# A minibinder against a sea star SRCR domain

The target was a scavenger receptor cysteine-rich (SRCR) domain from the sea star Patiria pectinifera.

Target sequence: IRLVSGNQREFGAVELLVDSQWGSICADNWGPNEGAVACKQLGYCAAKGTQKGLQPARTQGKMHFSSMNCTGSESRLRDCVHTYGGYTCNGLVFEAVVQCK

Starting binder, 86 residues: MTYKEVEKLIKLAEKYIKEYLKTKDEKIAEKILKIKEKIAKYVKENFGEEMAKNMFFSEEDDLDVQFRFFLYNLRKLRILLKERYQ

A model of the two together, with the target as the first chain:
């Protein structure tokens, strides 16, 4: 797991490594629970906030997961309920963005 | 508001956000929020209300967090506008 495209280490778009490829998460269900799991997996104490991040066609990369639905107790985002595959986010052009603390 | 006008506002907001994150000047924060309202109205009118809400609505009270998210989406919006008008 890593944060990219941010101005500081604890801020950015969330990417997961799947089959040796970094890819993003669709923000279709991206909220506080999902942010908490992501930040914990990265080694932070908590998430300060979550955001849907715009993805123009020029910047759209590999997207691994959509409909990420966490309880907040999971150790890893992969352990949450999700849809897997290189989806276009069902027409949603937003990726998962988080601020950790 | 035209594409050229909103692009100027985006660049100005990016400048003020970077300055606010360094100085925490509340007067700069007020300027950012006023510009955010204008940019959000532009996006609502040209791309739809859902797009504007997804980009700029925040439940976070911390201005540092709000402005970092706003800056992130401003940079992406600039790219989207280039795709549309170039």
């Amino acid at each position: 797991i890593r944060l990219v495209s941010g101005n500081q280490r604890e801020f950015g778009a969330v990417e997961l490594l799947v089959d040796s490829q970094w890819g993003s998460i669709c923000a279709d269900n991206w909220g506080p629970n999902e942010g908490a799991v992501a930040c914990k997996q990265l080694g932070y104490c908590a998430a300060k906030g979550t955001q849907k991040g715009l993805q123009p066609a020029r910047t759209q990369g590999k997207m691994h997961f959509s409909s990420m639905n966490c309880t907040g107790s999971e150790s890893r985002l992969r352990d949450c309920v999700h849809t897997y595959g290189g989806y276009t986010c069902n027409g949603l052009v937003f990726e998962a963005v988080v601020q950790c603390k | 508001m035209t594409y050229k006008e909103v692009e100027k506002l985006i660049k100005l907001a990016e400048k003020y956000i970077k300055e606010y994150l360094k100085t925490k000047d509340e007067k700069i924060a007020e300027k950012i929020l006023k510009i955010k309202e204008k940019i959000a109205k532009y996006v609502k009118e040209n791309f739809g209300e859902e797009m504007a809400k997804n980009m700029f609505f925040s439940e976070e009270d911390d201005l540092d967090v709000q402005f970092r998210f706003f800056l992130y989406n401003l940079r992406k919006l600039r790219i989207l506008l280039k795709e549309r008008y170039q």

The site centred on the target's K48–L54 strand and the neighbouring strand surface around F11 and V97, flanked by the S5–Q8 loop and the P56–T59 segment. The binder faced it mainly with helices 3 and 4. All structures and binding outcomes here were computed, not measured. Each design added mutations to the incumbent, the best binder up to that point, and was compared with it.

## The binder loop and the central strand

With S58→N and K82→D, the predicted association with the target seemed to improve. Binder S58 had made no steady contact, whereas the longer asparagine hydrogen-bonded to target Q51. Position 82 only grazed target R58 before and after, though an acid should suit that neighbour better than a lysine. Either mutation could have helped, and both entered the incumbent.

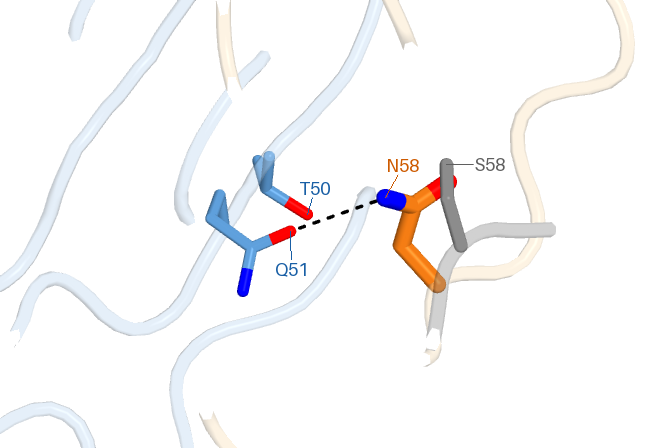
S58→N beside target T50 and Q51, with the old side chain gray, the new one orange and target residues blue. Each close-up shows one of several predicted models, with close polar atoms joined by dashes; a bond that most other predictions lack is treated as absent in the text.

F47→Y, E60→D and F69→H were likely a major setback for modelled binding. Binder F69, on helix 4, had lain against target F11, G49–Q51 and V97–Q99. The smaller, more polar histidine kept only Q51 and bonded to the K52 backbone, while binder N54 and M55 lost their backbone hydrogen bonds to Q51. Positions 47 and 60 had contributed little contact, making the lost phenyl ring the likeliest cause.

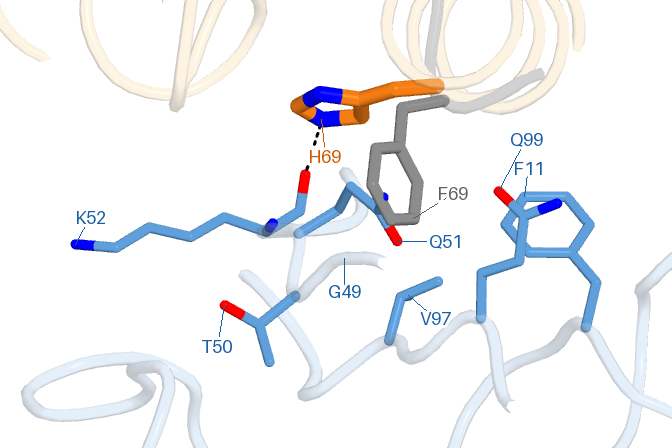
F69→H among target F11, Q51, K52 and V97.

E60→D, F69→I, N73→V and K76→R left the binder far weaker in prediction, with no reliable placement on the target. Isoleucine lacks the flat face of F69, and valine cannot make the side-chain hydrogen bonds that binder N73 had made to the backbone of target K52 and L54. Both were plausible causes, but neither was isolated.

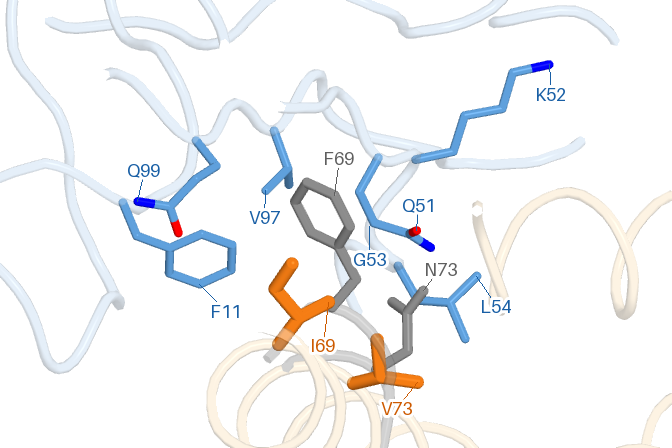
F69→I and N73→V near target F11, K52, L54 and V97.

## Helix 4 and its surroundings

With I35→L, Y72→F and K76→R, computed binding seemed to strengthen. Binder F72 gave up the tyrosine's hydrogen bond to target E95, kept its contacts with S5, F11, G53 and V97, and added A13. Binder R76 retained the salt bridge to E95, and its guanidinium group allowed new hydrogen bonds to target S5 and the L54 backbone. Position 35 lay outside the interface. The arginine's added bonds offered a possible explanation, and all three mutations were carried forward.

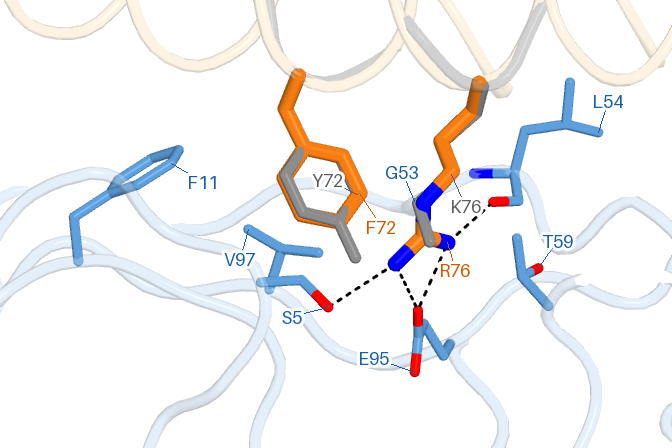
Y72→F and K76→R with target S5, F11, L54, E95 and V97.

R68→Y and F72→Q were predicted to be a severe setback, and the complex could not be modelled with confidence. Binder R68 had hydrogen-bonded to target Q8 and leaned against F11, while F72 had covered F11 and V97. Glutamine was probably a poor cover for that nonpolar surface, although the loss of the arginine may also have mattered.

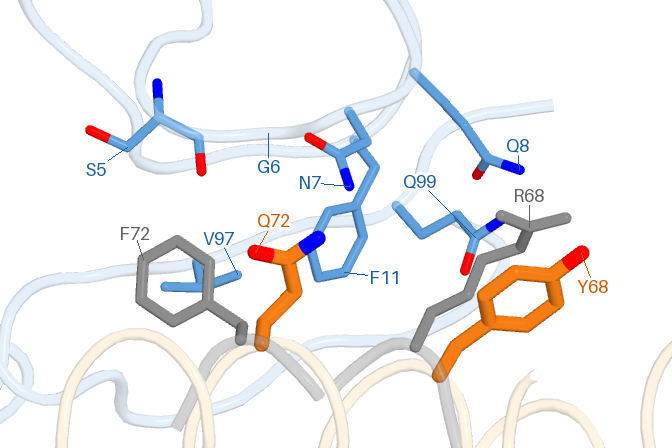
F72→Q and R68→Y near target S5, Q8, F11 and V97.

F57→E, L71→R and R84→L left the binder about equally good in the models. Position 57, in the loop before helix 4, brushed target Q51 with either side chain. Binder R71 just reached target N7, and position 84 made no steady contact. These peripheral sites apparently tolerated large changes in polarity, and the incumbent stayed.

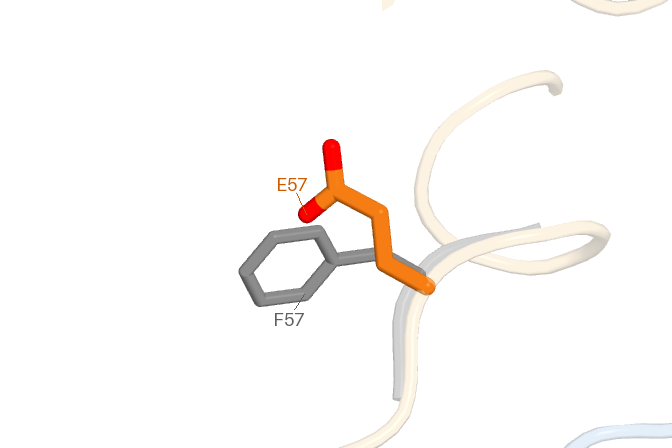
F57→E, with no target residue close enough to be drawn.

With N54→L, R75→H, I79→L and L80→F, the predicted association seemed to deteriorate sharply. The leucine at binder position 54 preserved the asparagine's contacts, and position 75 had no steady partner in either model. The direct losses lay further along helix 4. Binder I79 had rested against target P56, R58 and T59, but leucine scarcely reached P56, and F80 lost P56 too. Binder M55 also lost its backbone bond to target Q51. A poorer fit around P56 may have unseated the binder.

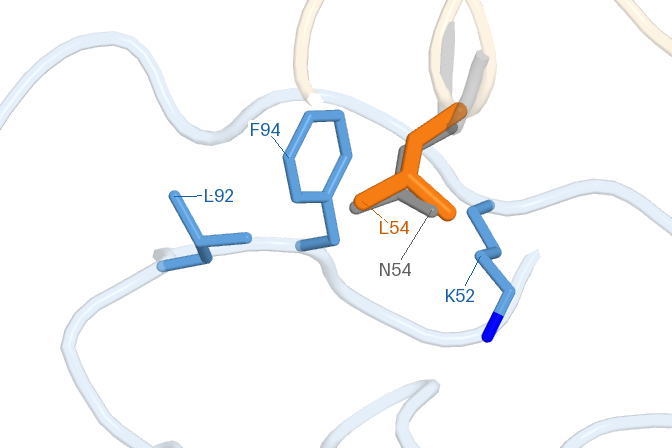
N54→L beside target K52, L92 and F94.

## The strand edge and the F11–V97 surface

F57→E and N73→Q were likely a wash for predicted affinity. Binder Q73, longer by one methylene, made the same hydrogen bonds to the backbone of target K52 and L54, so either amide seemed to serve. Binder E57 gained a backbone bond to target Q51, while the salt bridge from binder D62 to target K48 disappeared. The pair was not adopted.

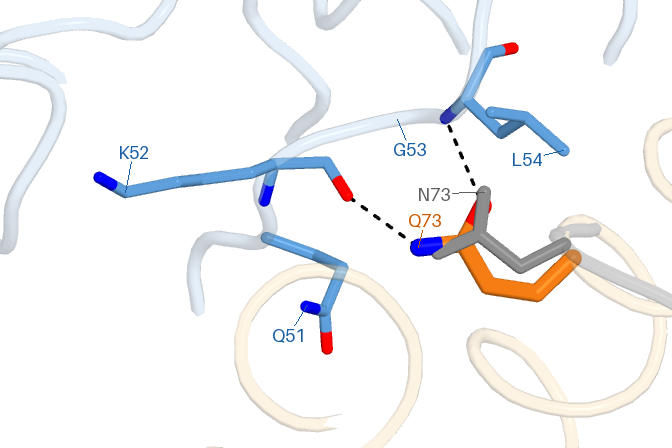
N73→Q alongside target Q51, K52, G53 and L54.

N54→G, F69→L and I79→L left a much weaker binder by prediction, and no dependable complex emerged. Glycine removed the side chain that had touched target K52 and F94, and it tends to destabilise helices. Leucine replaced both the ring at 69 and the β-branched side chain at 79. The blame could not be divided, but hydrophobic replacements were evidently not enough in this combination.

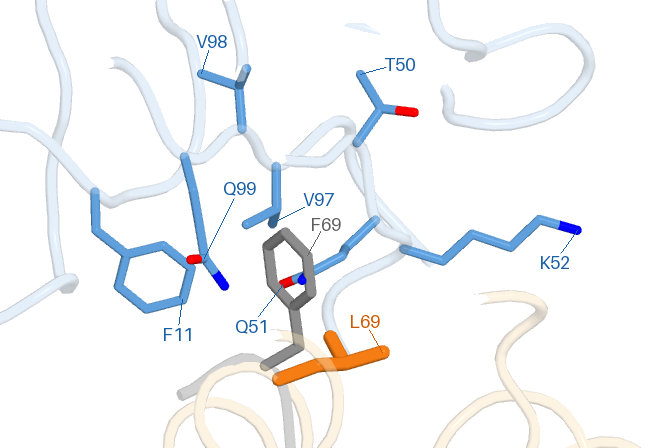
F69→L among target F11, Q51, V97 and Q99.

With F72→W and R76→K, modelled binding seemed to weaken. The tryptophan stayed against target F11 and V97, reaching G12 but leaving G53. The lysine kept the salt bridge to target E95 without the hydrogen bonds to S5 and the L54 backbone. The larger ring may have fitted less well, the lost bonds may have mattered, or both.

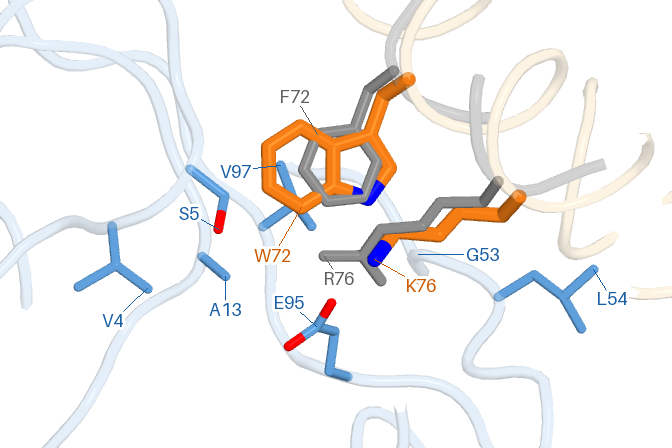
F72→W and R76→K with target S5, G53, L54, E95 and V97.

## The loop and the far end of helix 4

F57→E, E60→V, N73→Q and L80→F were likely an improvement in computed binding. Binder E57 made its backbone bond to target Q51, and Q73 added contact with G53. Binder V60 and F80 kept their predecessors' partners, target G49 for the valine and L54 and P56 for the phenylalanine. Unmutated binder E59 now settled against target P32 and G49 and hydrogen-bonded to T50.

Since F57→E with N73→Q had been neutral, the gain probably required V60, F80 or both, perhaps through a reshaped loop or fuller nonpolar burial. All four mutations joined the incumbent.

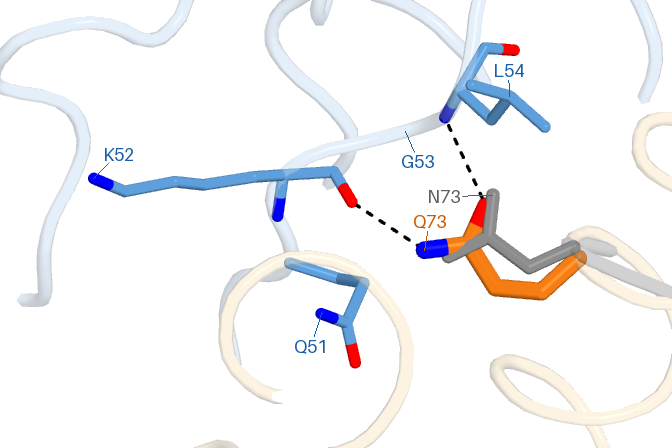
N73→Q against the target strand from Q51 to L54.

E59→H, F69→S, R76→M and F80→L left the binder with far lower expected affinity. Binder S69 hydrogen-bonded to target Q51 but abandoned the surface around F11 and V97. Methionine at 76 could not pair with target E95, H59 lost steady contact, and L80 no longer met P56. The backbone bonds from binder N54, M55 and E57 to Q51 vanished as well. Like histidine, isoleucine and leucine at 69, serine had accompanied a large predicted loss.

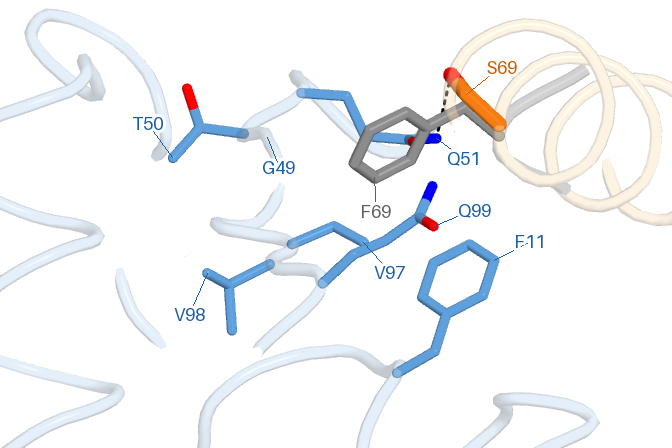
F69→S facing target F11, Q51, V97 and Q99.

With E59→I, R68→I, R76→Q and E83→W, the modelled association seemed to worsen greatly. Each mutation removed a charge and some polar contact. Binder I59 left target T50, I68 lost Q8, and Q76 lost E95 and S5. Binder W83 still touched target A57 and R58, but without the glutamate's hydrogen bonds to their backbone or its salt bridge to R58. The bonds from binder N54, M55 and E57 to target Q51 broke again, so the damage may have been cumulative.

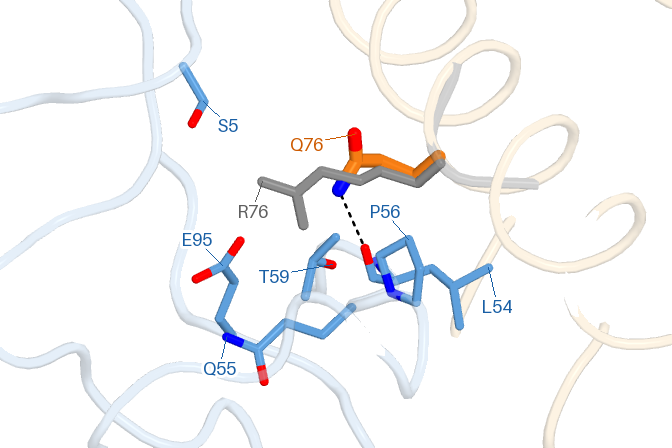
R76→Q near target S5, L54, P56 and E95.

E59→F and D82→P were likely a large setback for predicted binding. Binder F59 made no steady contact with the target, and P82 lost the salt bridge that the incumbent's aspartate had formed with target R58. Binder N54, E57 and N58 all lost their bonds to target Q51. Proline may have distorted the end of helix 4, or the bulky ring may have displaced the loop.

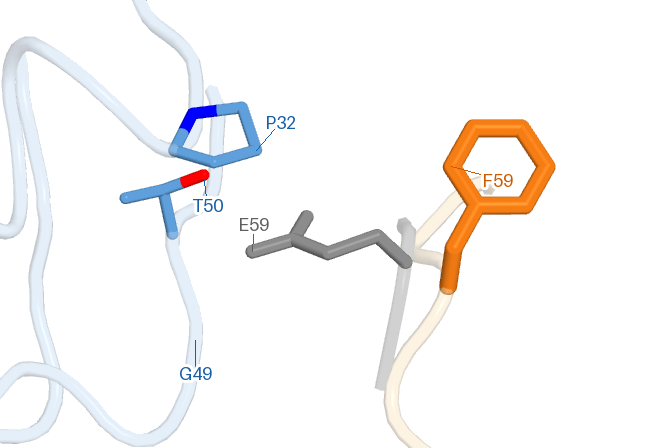
E59→F beside target P32, G49 and T50.

## The polar margins of the site

K18→E, F72→Y, Q73→N and R76→K left the binder's predicted strength about unchanged. Position 18 lay away from the target, and the other mutations restored starting residues. Binder Y72 regained its hydrogen bond to target E95, and N73 kept the backbone bonds. Binder K76 lost its polar contacts, including the salt bridge to E95. The tyrosine may have compensated; in any case, arginine was not essential in this background. The incumbent was retained.

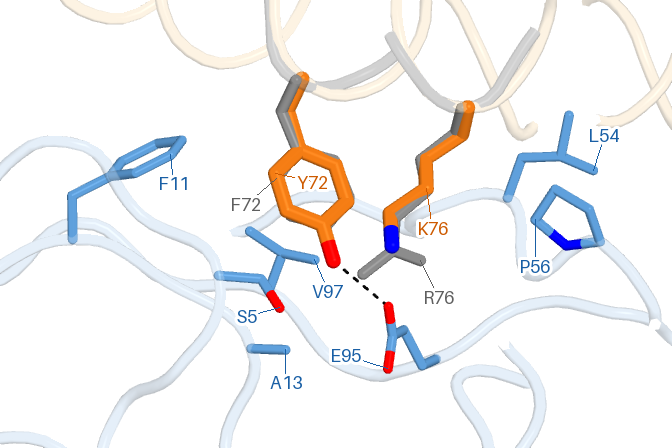
F72→Y and R76→K with target S5, F11, L54, E95 and V97.

With E50→Q and L71→R, the computed association seemed to hold. Binder position 50 had no steady partner, and position 71 merely skimmed target N7 with either side chain. A new hydrogen bond from binder R75 to the backbone of target S5 brought no evident benefit, and neither mutation was kept.

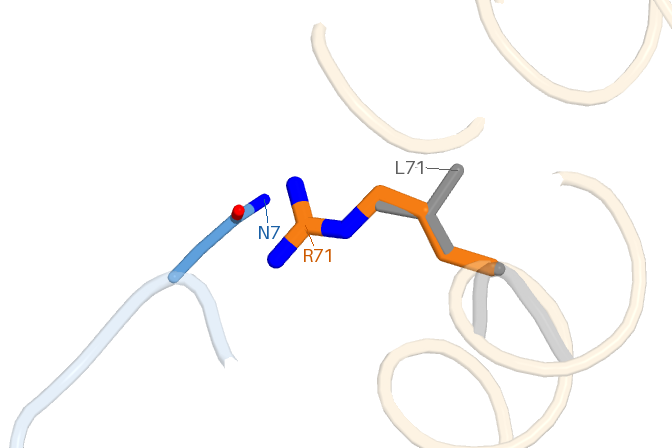
L71→R near target N7.

E59→G and L71→R were likely a wash in the predictions, and the incumbent stood. Binder R71 only brushed target N7 and Q8. Glycine surrendered the contacts of binder E59 with target P32, G49 and T50, and V60 lost G49, so these contacts appeared dispensable. The earlier losses involving histidine, isoleucine or phenylalanine at 59 therefore more likely reflected their shape or their companion mutations than the missing glutamate.

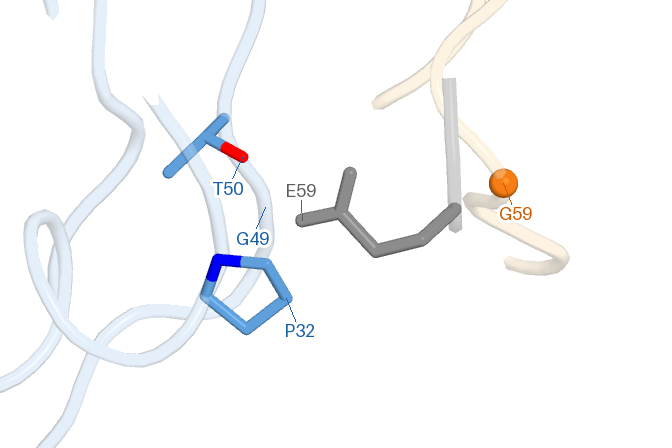
E59→G beside target P32, G49 and T50.

## The whole interface

The best design carried I35→L, F57→E, S58→N, E60→V, Y72→F, N73→Q, K76→R, L80→F and K82→D. It had a confidently modelled interface and was predicted to bind far better than the starting binder.

Its sequence: MTYKEVEKLIKLAEKYIKEYLKTKDEKIAEKILKLKEKIAKYVKENFGEEMAKNMFENEVDDLDVQFRFFLFQLRRLRIFLDERYQ

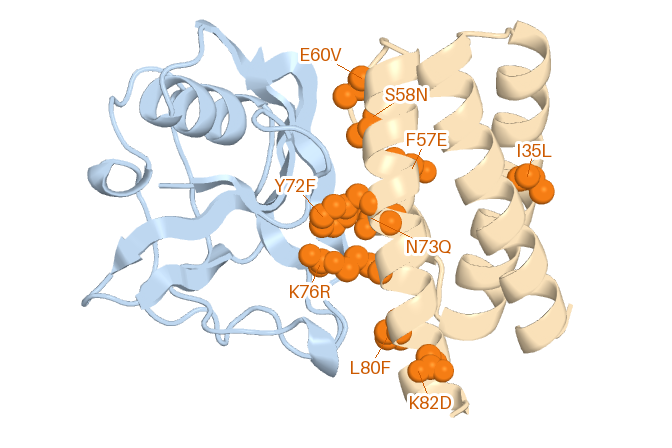
The final complex, with the target pale blue, the binder pale orange and side chains that differ from the start as orange spheres.

The predictions favored an aromatic core over target F11 and V97, with phenylalanine at binder position 69 and phenylalanine or tyrosine at 72. Beside it, they favored asparagine or glutamine at 73 to bond to the backbone of target K52 and L54, and arginine or lysine at 76 near E95. The backbone bonds from binder helix 3 to target Q51 were repeatedly lost in much weaker designs and appeared worth preserving, along with the side-chain bond from binder N58.

At the margins, the best model placed binder R68 against target Q8, nonpolar I79 and F80 around P56, and acidic D82 and E83 by R58. Binder positions 18, 50, 57, 71 and 84 tolerated the changes tried, and 59 accepted glycine.

Because mutations came in groups, the warnings were inferences. The predictions argued against replacing binder F69, and against glutamine or tryptophan at 72, valine at 73, leucine at 79, bulky side chains at 59, proline at 82, and stripping the charges from 68, 76 and 83.